Q: The target is a bacterial glycosyl transferase family 51 domain-containing protein.

Target sequence: MVVHSPYIWEILMQVPIKIQWEQLCDSVEKLELEIAQTDFPIPTPQMCKLLIVGEDHRFYEHLGVDLFALCRALWKTVFCGVRQGGSTIAMQFVRAVTGRYEKTWRRKFIEIFFAVRLTRYIPKDRLPILYLWIAYYGWGMNNFRQACTRLRINPKSINVFEAAKLVARLKYPEPGECGSEHLEKIQRRGRHLITLANTMSESLKSYGEIQNETF

Starting nanobody, numbered sequentially along the chain: EVQLVESGGGLVQAGDSLRLSCTASGRVFDFGYMAWFRQAPGKEREFVSVIRVSPEYIDYADSVRGRFSISADSAKNTVYLQMNSLKPEDTAVYYCAVKFGIRPYRLRNPDYYNHWGQGTQVTVSS

This is the structural model for those sequences.
Amino acid sequence: MVVHSPYIWEILMQVPIKIQWEQLCDSVEKLELEIAQTDFPIPTPQMCKLLIVGEDHRFYEHLGVDLFALCRALWKTVFCGVRQGGSTIAMQFVRAVTGRYEKTWRRKFIEIFFAVRLTRYIPKDRLPILYLWIAYYGWGMNNFRQACTRLRINPKSINVFEAAKLVARLKYPEPGECGSEHLEKIQRRGRHLITLANTMSESLKSYGEIQNETF
Amino acid sequence: EVQLVESGGGLVQAGDSLRLSCTASGRVFDFGYMAWFRQAPGKEREFVSVIRVSPEYIDYADSVRGRFSISADSAKNTVYLQMNSLKPEDTAVYYCAVKFGIRPYRLRNPDYYNHWGQGTQVTVSS
């Protein structure tokens, strides 16, 4: 027996989207202030490039949502039984800032709406830095500083292999007790990211004003 | 903590020009909007101009458009206000401010600016 409550849709709308947007804006403001005041090294352009090639390779082509990636993720979920996200860096950032990870279509639509709106206001070359700063890398690594500390990475001299392993943990967050199988997933992902970055088109390299750099 | 230091104020005659500078500490130009506000005695703080370096965004109050020019040197973390054709009505304390966040439509509202300098006096005699 299906029970229809007159309050179900009202419960789903308890926090108006406008208020949620203002809360996101406040959180981004606090984040930018934190980064402006700290002496701790921020994620490097190299690390940002690895993020882009691995998580959002159309980052400079879209306005906060990658419909091609979303359609591919739906295809794999429906026909292959594999849950994969079509999430852009902007969508991942919205999730990280808001802390909203519910697996509902309402939450996903709000996330998409905020990601599109967000990218009109934050310069595209800064959004990867903001996301990498607050991202979850695994147990005891709830942000970039904690990840560098736990992994004993010197943030002033991060090499490409260290950067790739950090970015790989965005897909494979390190558990508290990390077995060799999970570490191999991280390492395999890291090698893949480096390969992708080395074959990336010239336009992406020249946009960042990074001439003649190789990984 | 973000610190803002204004300089370049002074006493000038109507029709003269003056250039104000504001130097910020930290990574302000990487993430922020830099603005000039002014406050005449007995009046509320008034928007003058705002700049964001990347992507470039510049806006002016109608009362100063065409006379004032805002610019920035992100390498020196400094914003400039070139004030030409000064009028006695431009007499005020000029404040440098920075805003973080993603609400550019509120750039003229002083309540949305996170940090302020101490101000520099500009006096235009007739």
């Amino acid at each position: 027996m299906v029970v229809h409550s007159p309050y179900i849709w009202e419960i789903l709308m308890q926090v108006p989207i406008k208020i949620q947007w203002e809360q996101l804006c406040d959180s981004v403001e606090k984040l930018e202030l934190e980064i402006a005041q700290t002496d701790f090294p921020i994620p490097t352009p190299q690390m940002c490039k690895l993020l882009i090639v691995g998580e959002d390779h159309r980052f400079y082509e879209h306005l906060g949502v990658d419909l091609f990636a979303l359609c591919r993720a739906l295809w794999k979920t429906v026909f292959c039984g594999v849950r994969q996200g079509g999430s852009t860096i902007a969508m991942q950032f919205v999730r990280a800032v808001t802390g909203r990870y519910e697996k509902t279509w309402r939450r996903k639509f709000i996330e998409i709406f905020f990601a599109v709106r967000l990218t009109r206001y934050i310069p595209k070359d800064r959004l990867p830095i903001l996301y990498l700063w607050i991202a979850y890398y695994g147990w005891g690594m709830n942000n970039f500083r904690q990840a560098c500390t736990r992994l004993r990475i010197n943030p002033k001299s991060i090499n490409v292999f260290e950067a790739a392993k950090l970015v790989a943990r965005l897909k494979y967050p390190e558990p508290g007790e990390c077995g060799s199988e999970h570490l191999e997933k991280i390492q395999r992902r890291g090698r893949h990211l480096i390969t992708l970055a080395n074959t990336m088109s010239e336009s992406l390299k020249s946009y960042g004003e990074i001439q003649n750099e190789t990984f | 903590e973000v610190q803002l230091v204004e300089s370049g104020g002074g006493l000038v005659q109507a029709g003269d020009s003056l250039r104000l500078s504001c130097t910020a500490s930290g990574r302000v130009f990487d993430f922020g909007y830099m603005a000039w506000f002014r406050q005449a005695p007995g009046k509320e703080r008034e928007f003058v101009s705002v700049i964001r370096v990347s992507p470039e965004y510049i806006d002016y109050a109608d009362s100063v458009r065409g006379r004032f020019s805002i610019s920035a040197d992100s390498a020196k973390n400094t914003v400039y206000l070139q004030m030409n054709s000064l009028k006695p009505e431009d007499t005020a304390v000029y404040y440098c401010a920075v805003k973080f966040g993603i609400r550019p439509y509120r750039l003229r509202n002083p309540d949305y600016y996170n940090h302020w300098g101490q101000g520099t006096q500009v006096t235009v005699s007739s």

A: All structures and effects described here come from a prediction model rather than measurement, and real binding may differ.

Q: What does D30L do in the nanobody's CDR1?

A: Predicted binding is improved, and this candidate becomes the current lead. The starting design has no reliable placement on the target, whereas L30 lies against target R126 and makes a backbone hydrogen bond to it. Leucine may help by offering a nonpolar surface to the arginine's long stem.

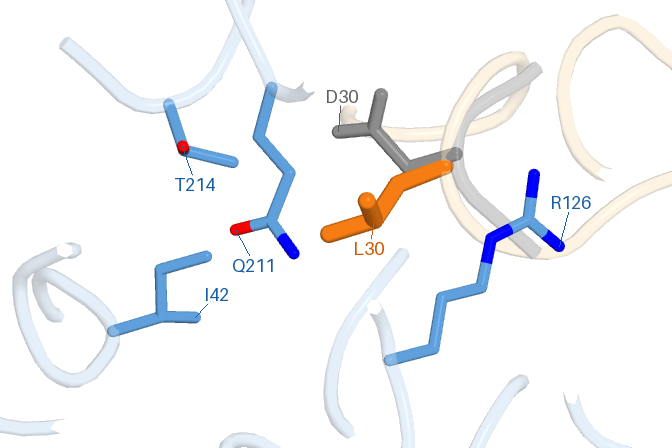
D30L near target I42, R126, Q211 and T214, with the old side chain gray, the new one orange and target residues blue. Each close-up shows one of several predicted models, with close polar atoms joined by dashes; the text follows the consensus of the predictions, so the two can differ.

Q: What about I102N in CDR3?

A: Predicted binding is essentially unchanged, so the lead stays. I102 rests on a hydrophobic patch formed by target C25, V28, Y121 and I122. With the polar asparagine, the nanobody docks differently, touching target G99 and hydrogen bonding to the backbone of target A96. The tie therefore doesn't show that the original patch accepts asparagine.

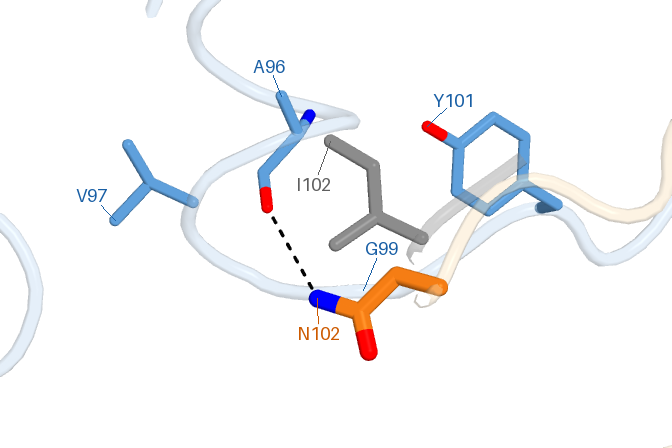
I102N near target A96, V97, G99 and Y101, with the old binder overlaid on the new pose.

Q: How does F31Y in CDR1 fare?

A: It is predicted to bind more weakly than the current lead. F31 nestles among target E32, I35, R126 and L130. Tyrosine hydrogen bonds to E32 but trades the other neighbors for target I122 and P123. Binder G101 loses its backbone hydrogen bond to E32, and binder R103 its salt bridge to target E22. The hydroxyl seems to draw the ring out of a better, more hydrophobic seat.

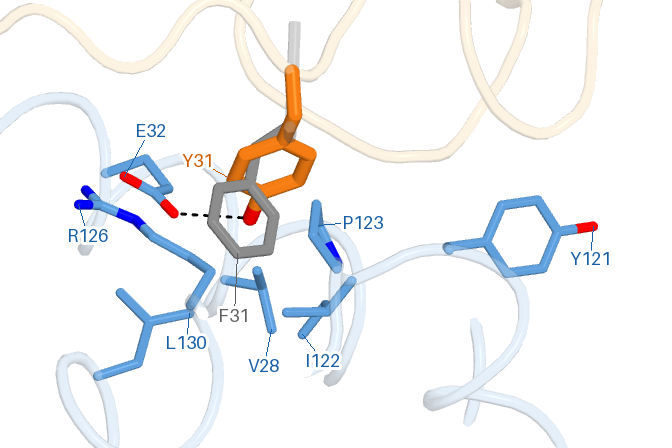
F31Y near target E32, I122, P123, R126 and L130, with the old binder overlaid on the new pose.

Q: And L30T+S54D+I102Y, spanning all three CDRs?

A: Predicted binding is reduced, and the model no longer places the nanobody with confidence. The candidate replaces the leucine against target R126, puts a charge where binder S54 grazes target P123 and R126, and brings a larger, hydroxyl-bearing ring to the hydrophobic patch. Any of these could be responsible.

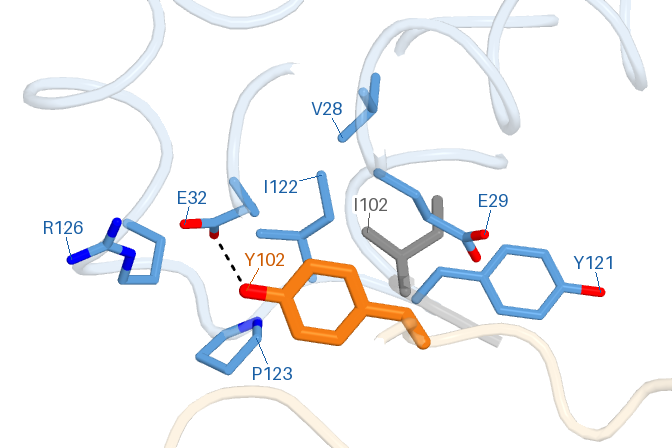
I102Y near target V28, E29, E32, Y121 and I122.

Q: What happens with S54Y in CDR2?

A: Predicted binding stays about level, and the mutation is not kept. Where serine only skims the target, tyrosine leans on target I122 and P123 and hydrogen bonds to the backbone of target T119. There is room for a ring here, but the added contacts bring no clear benefit.

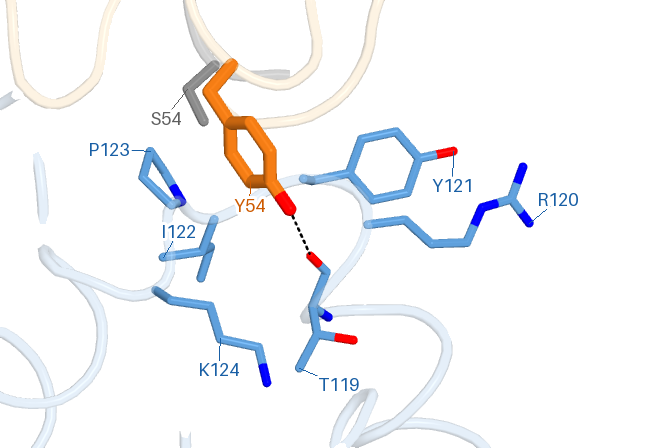
S54Y near target T119, Y121, I122 and P123, with the old binder overlaid on the new pose.

Q: What does F100N do in CDR3?

A: The candidate is predicted to bind much more weakly. F100 covers E32, L33 and A36 on a target helix, and with asparagine no dependable pose remains. A small polar amide is probably a poor cover for the leucine and alanine.

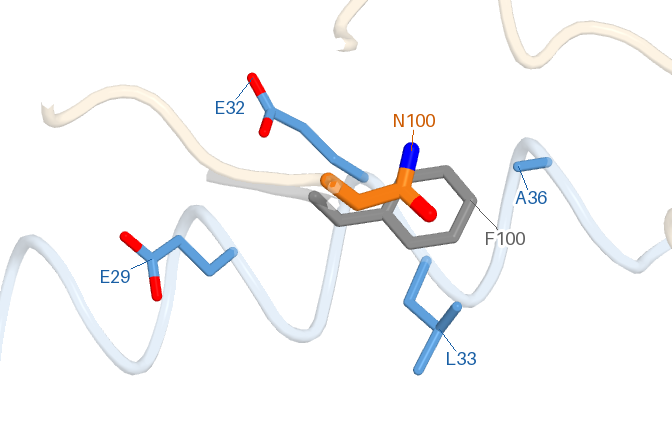
F100N near target E29, E32, L33 and A36.

Q: What about N114H, toward the end of CDR3?

A: Predicted binding is greatly improved, making this the current lead, with L30 and H114. Asparagine hardly reaches target E29, while histidine hydrogen bonds to it and also rests against target L33. Binder E1, V2 and H115 gain contacts with target Q37 as well. A ring that can both donate a hydrogen bond and cover a leucine plausibly suits this mixed surface.

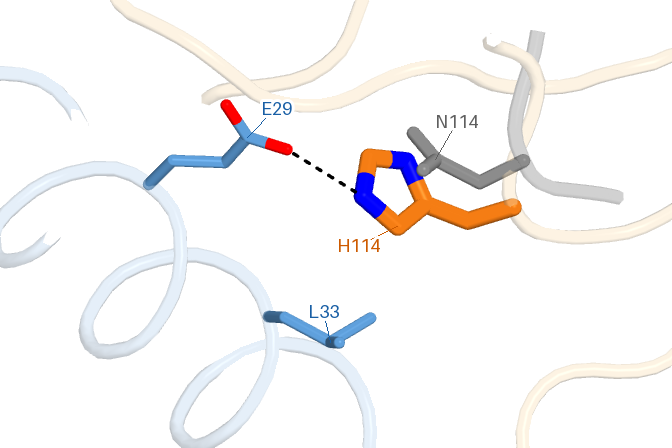
N114H beside target E29 and L33.

Q: How does F31V+S54Y+H114N compare?

A: Predicted binding is sharply reduced. Binder V31 only brushes target E32 and R126, giving up phenylalanine's contacts with target I35 and L130, and binder N114 has no lasting contact. Binder Y54 spreads along target R120 to P123, evidently without compensating. Undoing the helpful histidine and shrinking residue 31 are both likely costs, though their shares can't be separated.

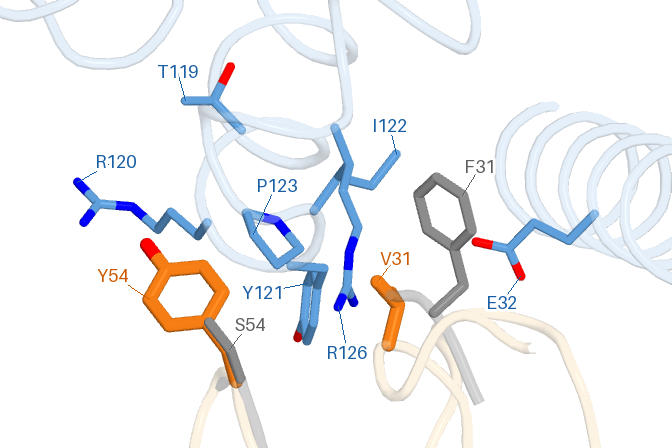
S54Y and F31V near target E32, Y121, I122, P123 and R126, with the old binder overlaid on the new pose.

Q: And R103G in CDR3?

A: This candidate is predicted to bind far more weakly. R103 forms a salt bridge with target E22 and lies along target C25 and Y121. Glycine offers neither charge nor side chain, and the docking becomes uncertain. The arginine appears to anchor the loop, although glycine's flexibility could add to the loss.

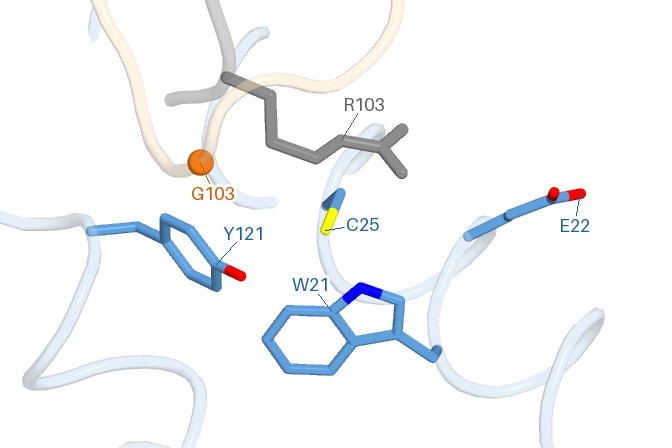
R103G near target W21, E22, C25 and Y121.

Q: What is the effect of F31S?

A: Predicted binding is reduced by a large margin. Serine hydrogen bonds to target R126 and touches target P123, but abandons target E32, I35 and L130. Binder E1 and V2 also lose contacts with target Q37, and binder R27 its backbone hydrogen bond to target A36. As with tyrosine, a new hydrogen bond seems a poor exchange for phenylalanine's nonpolar fit.

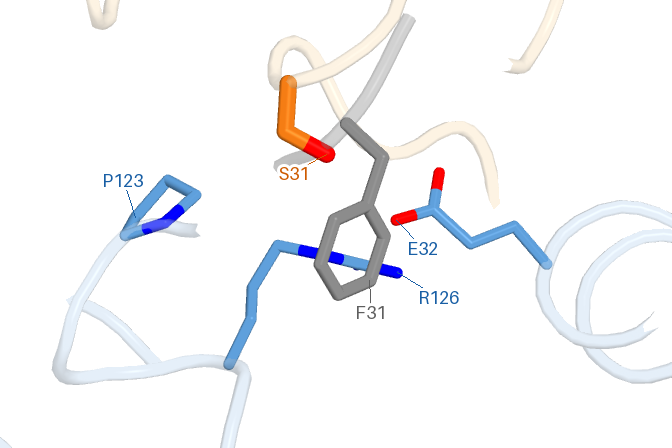
F31S near target E32, P123 and R126, with the old binder overlaid on the new pose.

Q: What about S54N+F100I+I102F?

A: The combination is predicted to bind more tightly and becomes the current lead, retaining L30 and H114. Binder N54 settles against target P123, and binder I100 covers the same target residues as phenylalanine did.

Compared with isoleucine, binder F102 lets go of target W21 but keeps C25, V28, Y121 and I122, and extends to target E29, E32 and L118. Its backbone hydrogen bonds to both glutamates, while binder G101 loses its bond to E32. Binder R103 adds a salt bridge to target D26. Fuller coverage of the hydrophobic patch is a plausible explanation, but no mutation can be credited individually.

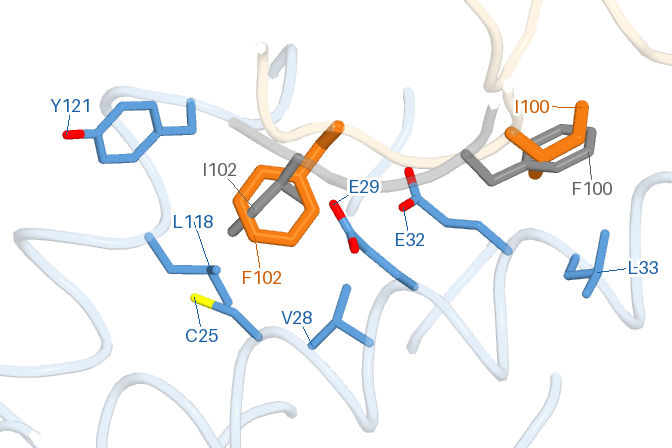
I102F and F100I near target C25, V28, E29, E32, L33, L118 and Y121.

Q: Does R106G in CDR3 matter?

A: Predicted binding is about the same, so the lead stands. Neither arginine nor glycine keeps a contact with the target here, which probably explains why this arginine can be spared when R103 cannot.

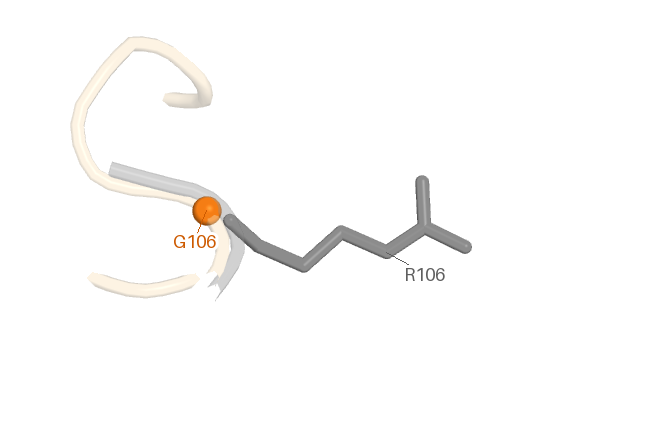
R106G, with no target residue close enough to be drawn.

Q: How does R52Q+F102Y+Y105F fare?

A: It is predicted to bind much more weakly, with no trustworthy pose. In the lead, binder R52 in CDR2 just grazes target P123 and binder Y105 makes no consistent contact, so suspicion falls on the hydroxyl added to the closely packed F102. The earlier candidate containing Y102 also loses its pose, but neither tests tyrosine alone.

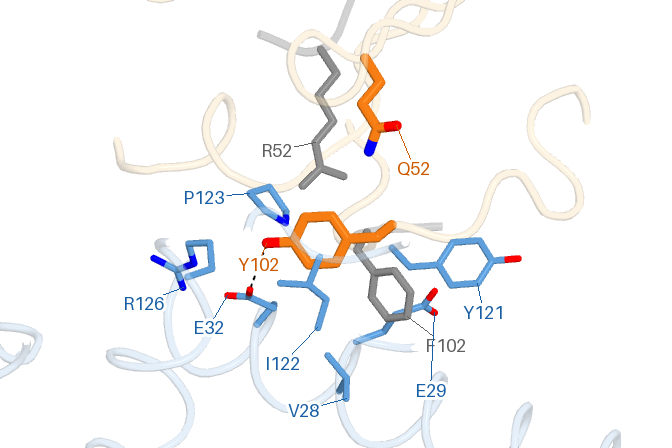
F102Y and R52Q near target V28, E29, E32, Y121, I122 and P123.

Q: And K99H in CDR3?

A: Predicted binding is reduced. Lysine and histidine both make only marginal contact with target E29, so direct contacts explain little. Nearby, binder F102 loses its hold on target E32, and binder R103 stops packing against E29. Lysine may support the loop's shape or supply useful positive charge near the acidic helix.

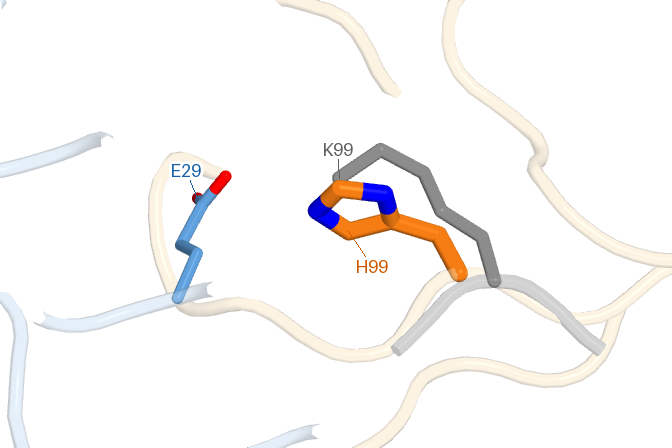
K99H near target E29.

Q: What does P104R do in CDR3?

A: It leaves predicted binding essentially unchanged and is not adopted. Neither residue engages the target steadily. Binder R27 gains contact with target A36 while binder H114 loses its contact with target L33, to no net effect.

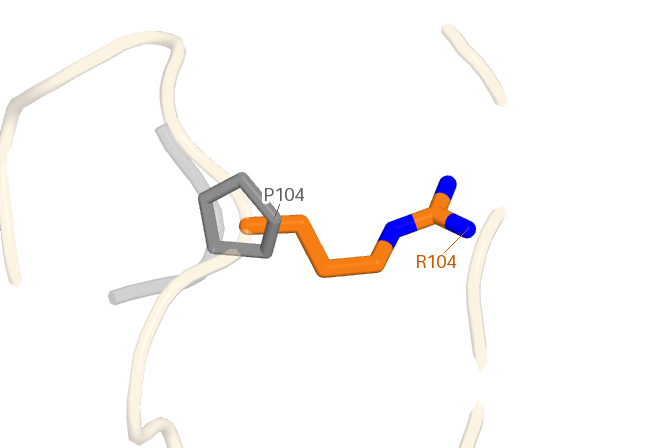
P104R, with no target residue close enough to be drawn.

Q: Which design is best overall?

A: The one carrying D30L+S54N+F100I+I102F+N114H. It is predicted to bind far more tightly than the start, though confidence in its interface is only moderate.

Final sequence: EVQLVESGGGLVQAGDSLRLSCTASGRVFLFGYMAWFRQAPGKEREFVSVIRVNPEYIDYADSVRGRFSISADSAKNTVYLQMNSLKPEDTAVYYCAVKIGFRPYRLRNPDYYHHWGQGTQVTVSS

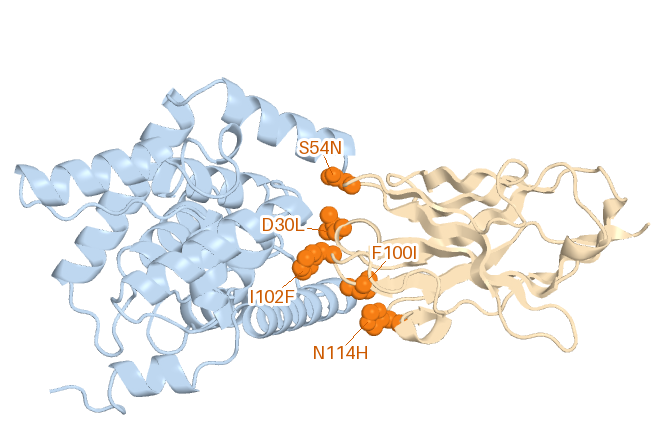
The final complex, with the target pale blue, the binder pale orange and side chains that differ from the start as orange spheres.

Q: What does this target want from a binder?

A: The predictions favor nonpolar side chains on its hydrophobic patches, with polar partners for the surrounding acids. In CDR3, that means phenylalanine at binder 102 against target C25, V28, L118, Y121 and I122, and isoleucine or phenylalanine at binder 100 over target L33 and A36. Binder R103 pairs with target E22, D26 and E29, while histidine is favored at binder 114, beside target L33.

In CDR1, they favor leucine at binder 30 against target R126 and F215, and phenylalanine at binder 31 against target I35 and L130. Binder R27 and H115 add hydrogen bonds around target I35 to F40, though neither is tested by mutation. Binder positions 54, 104 and 106 look tolerant.

The predictions argue against shrinking F31 or giving it a hydroxyl, putting asparagine at binder 100, removing R103 or swapping K99 for histidine, and more tentatively against tyrosine at binder 102.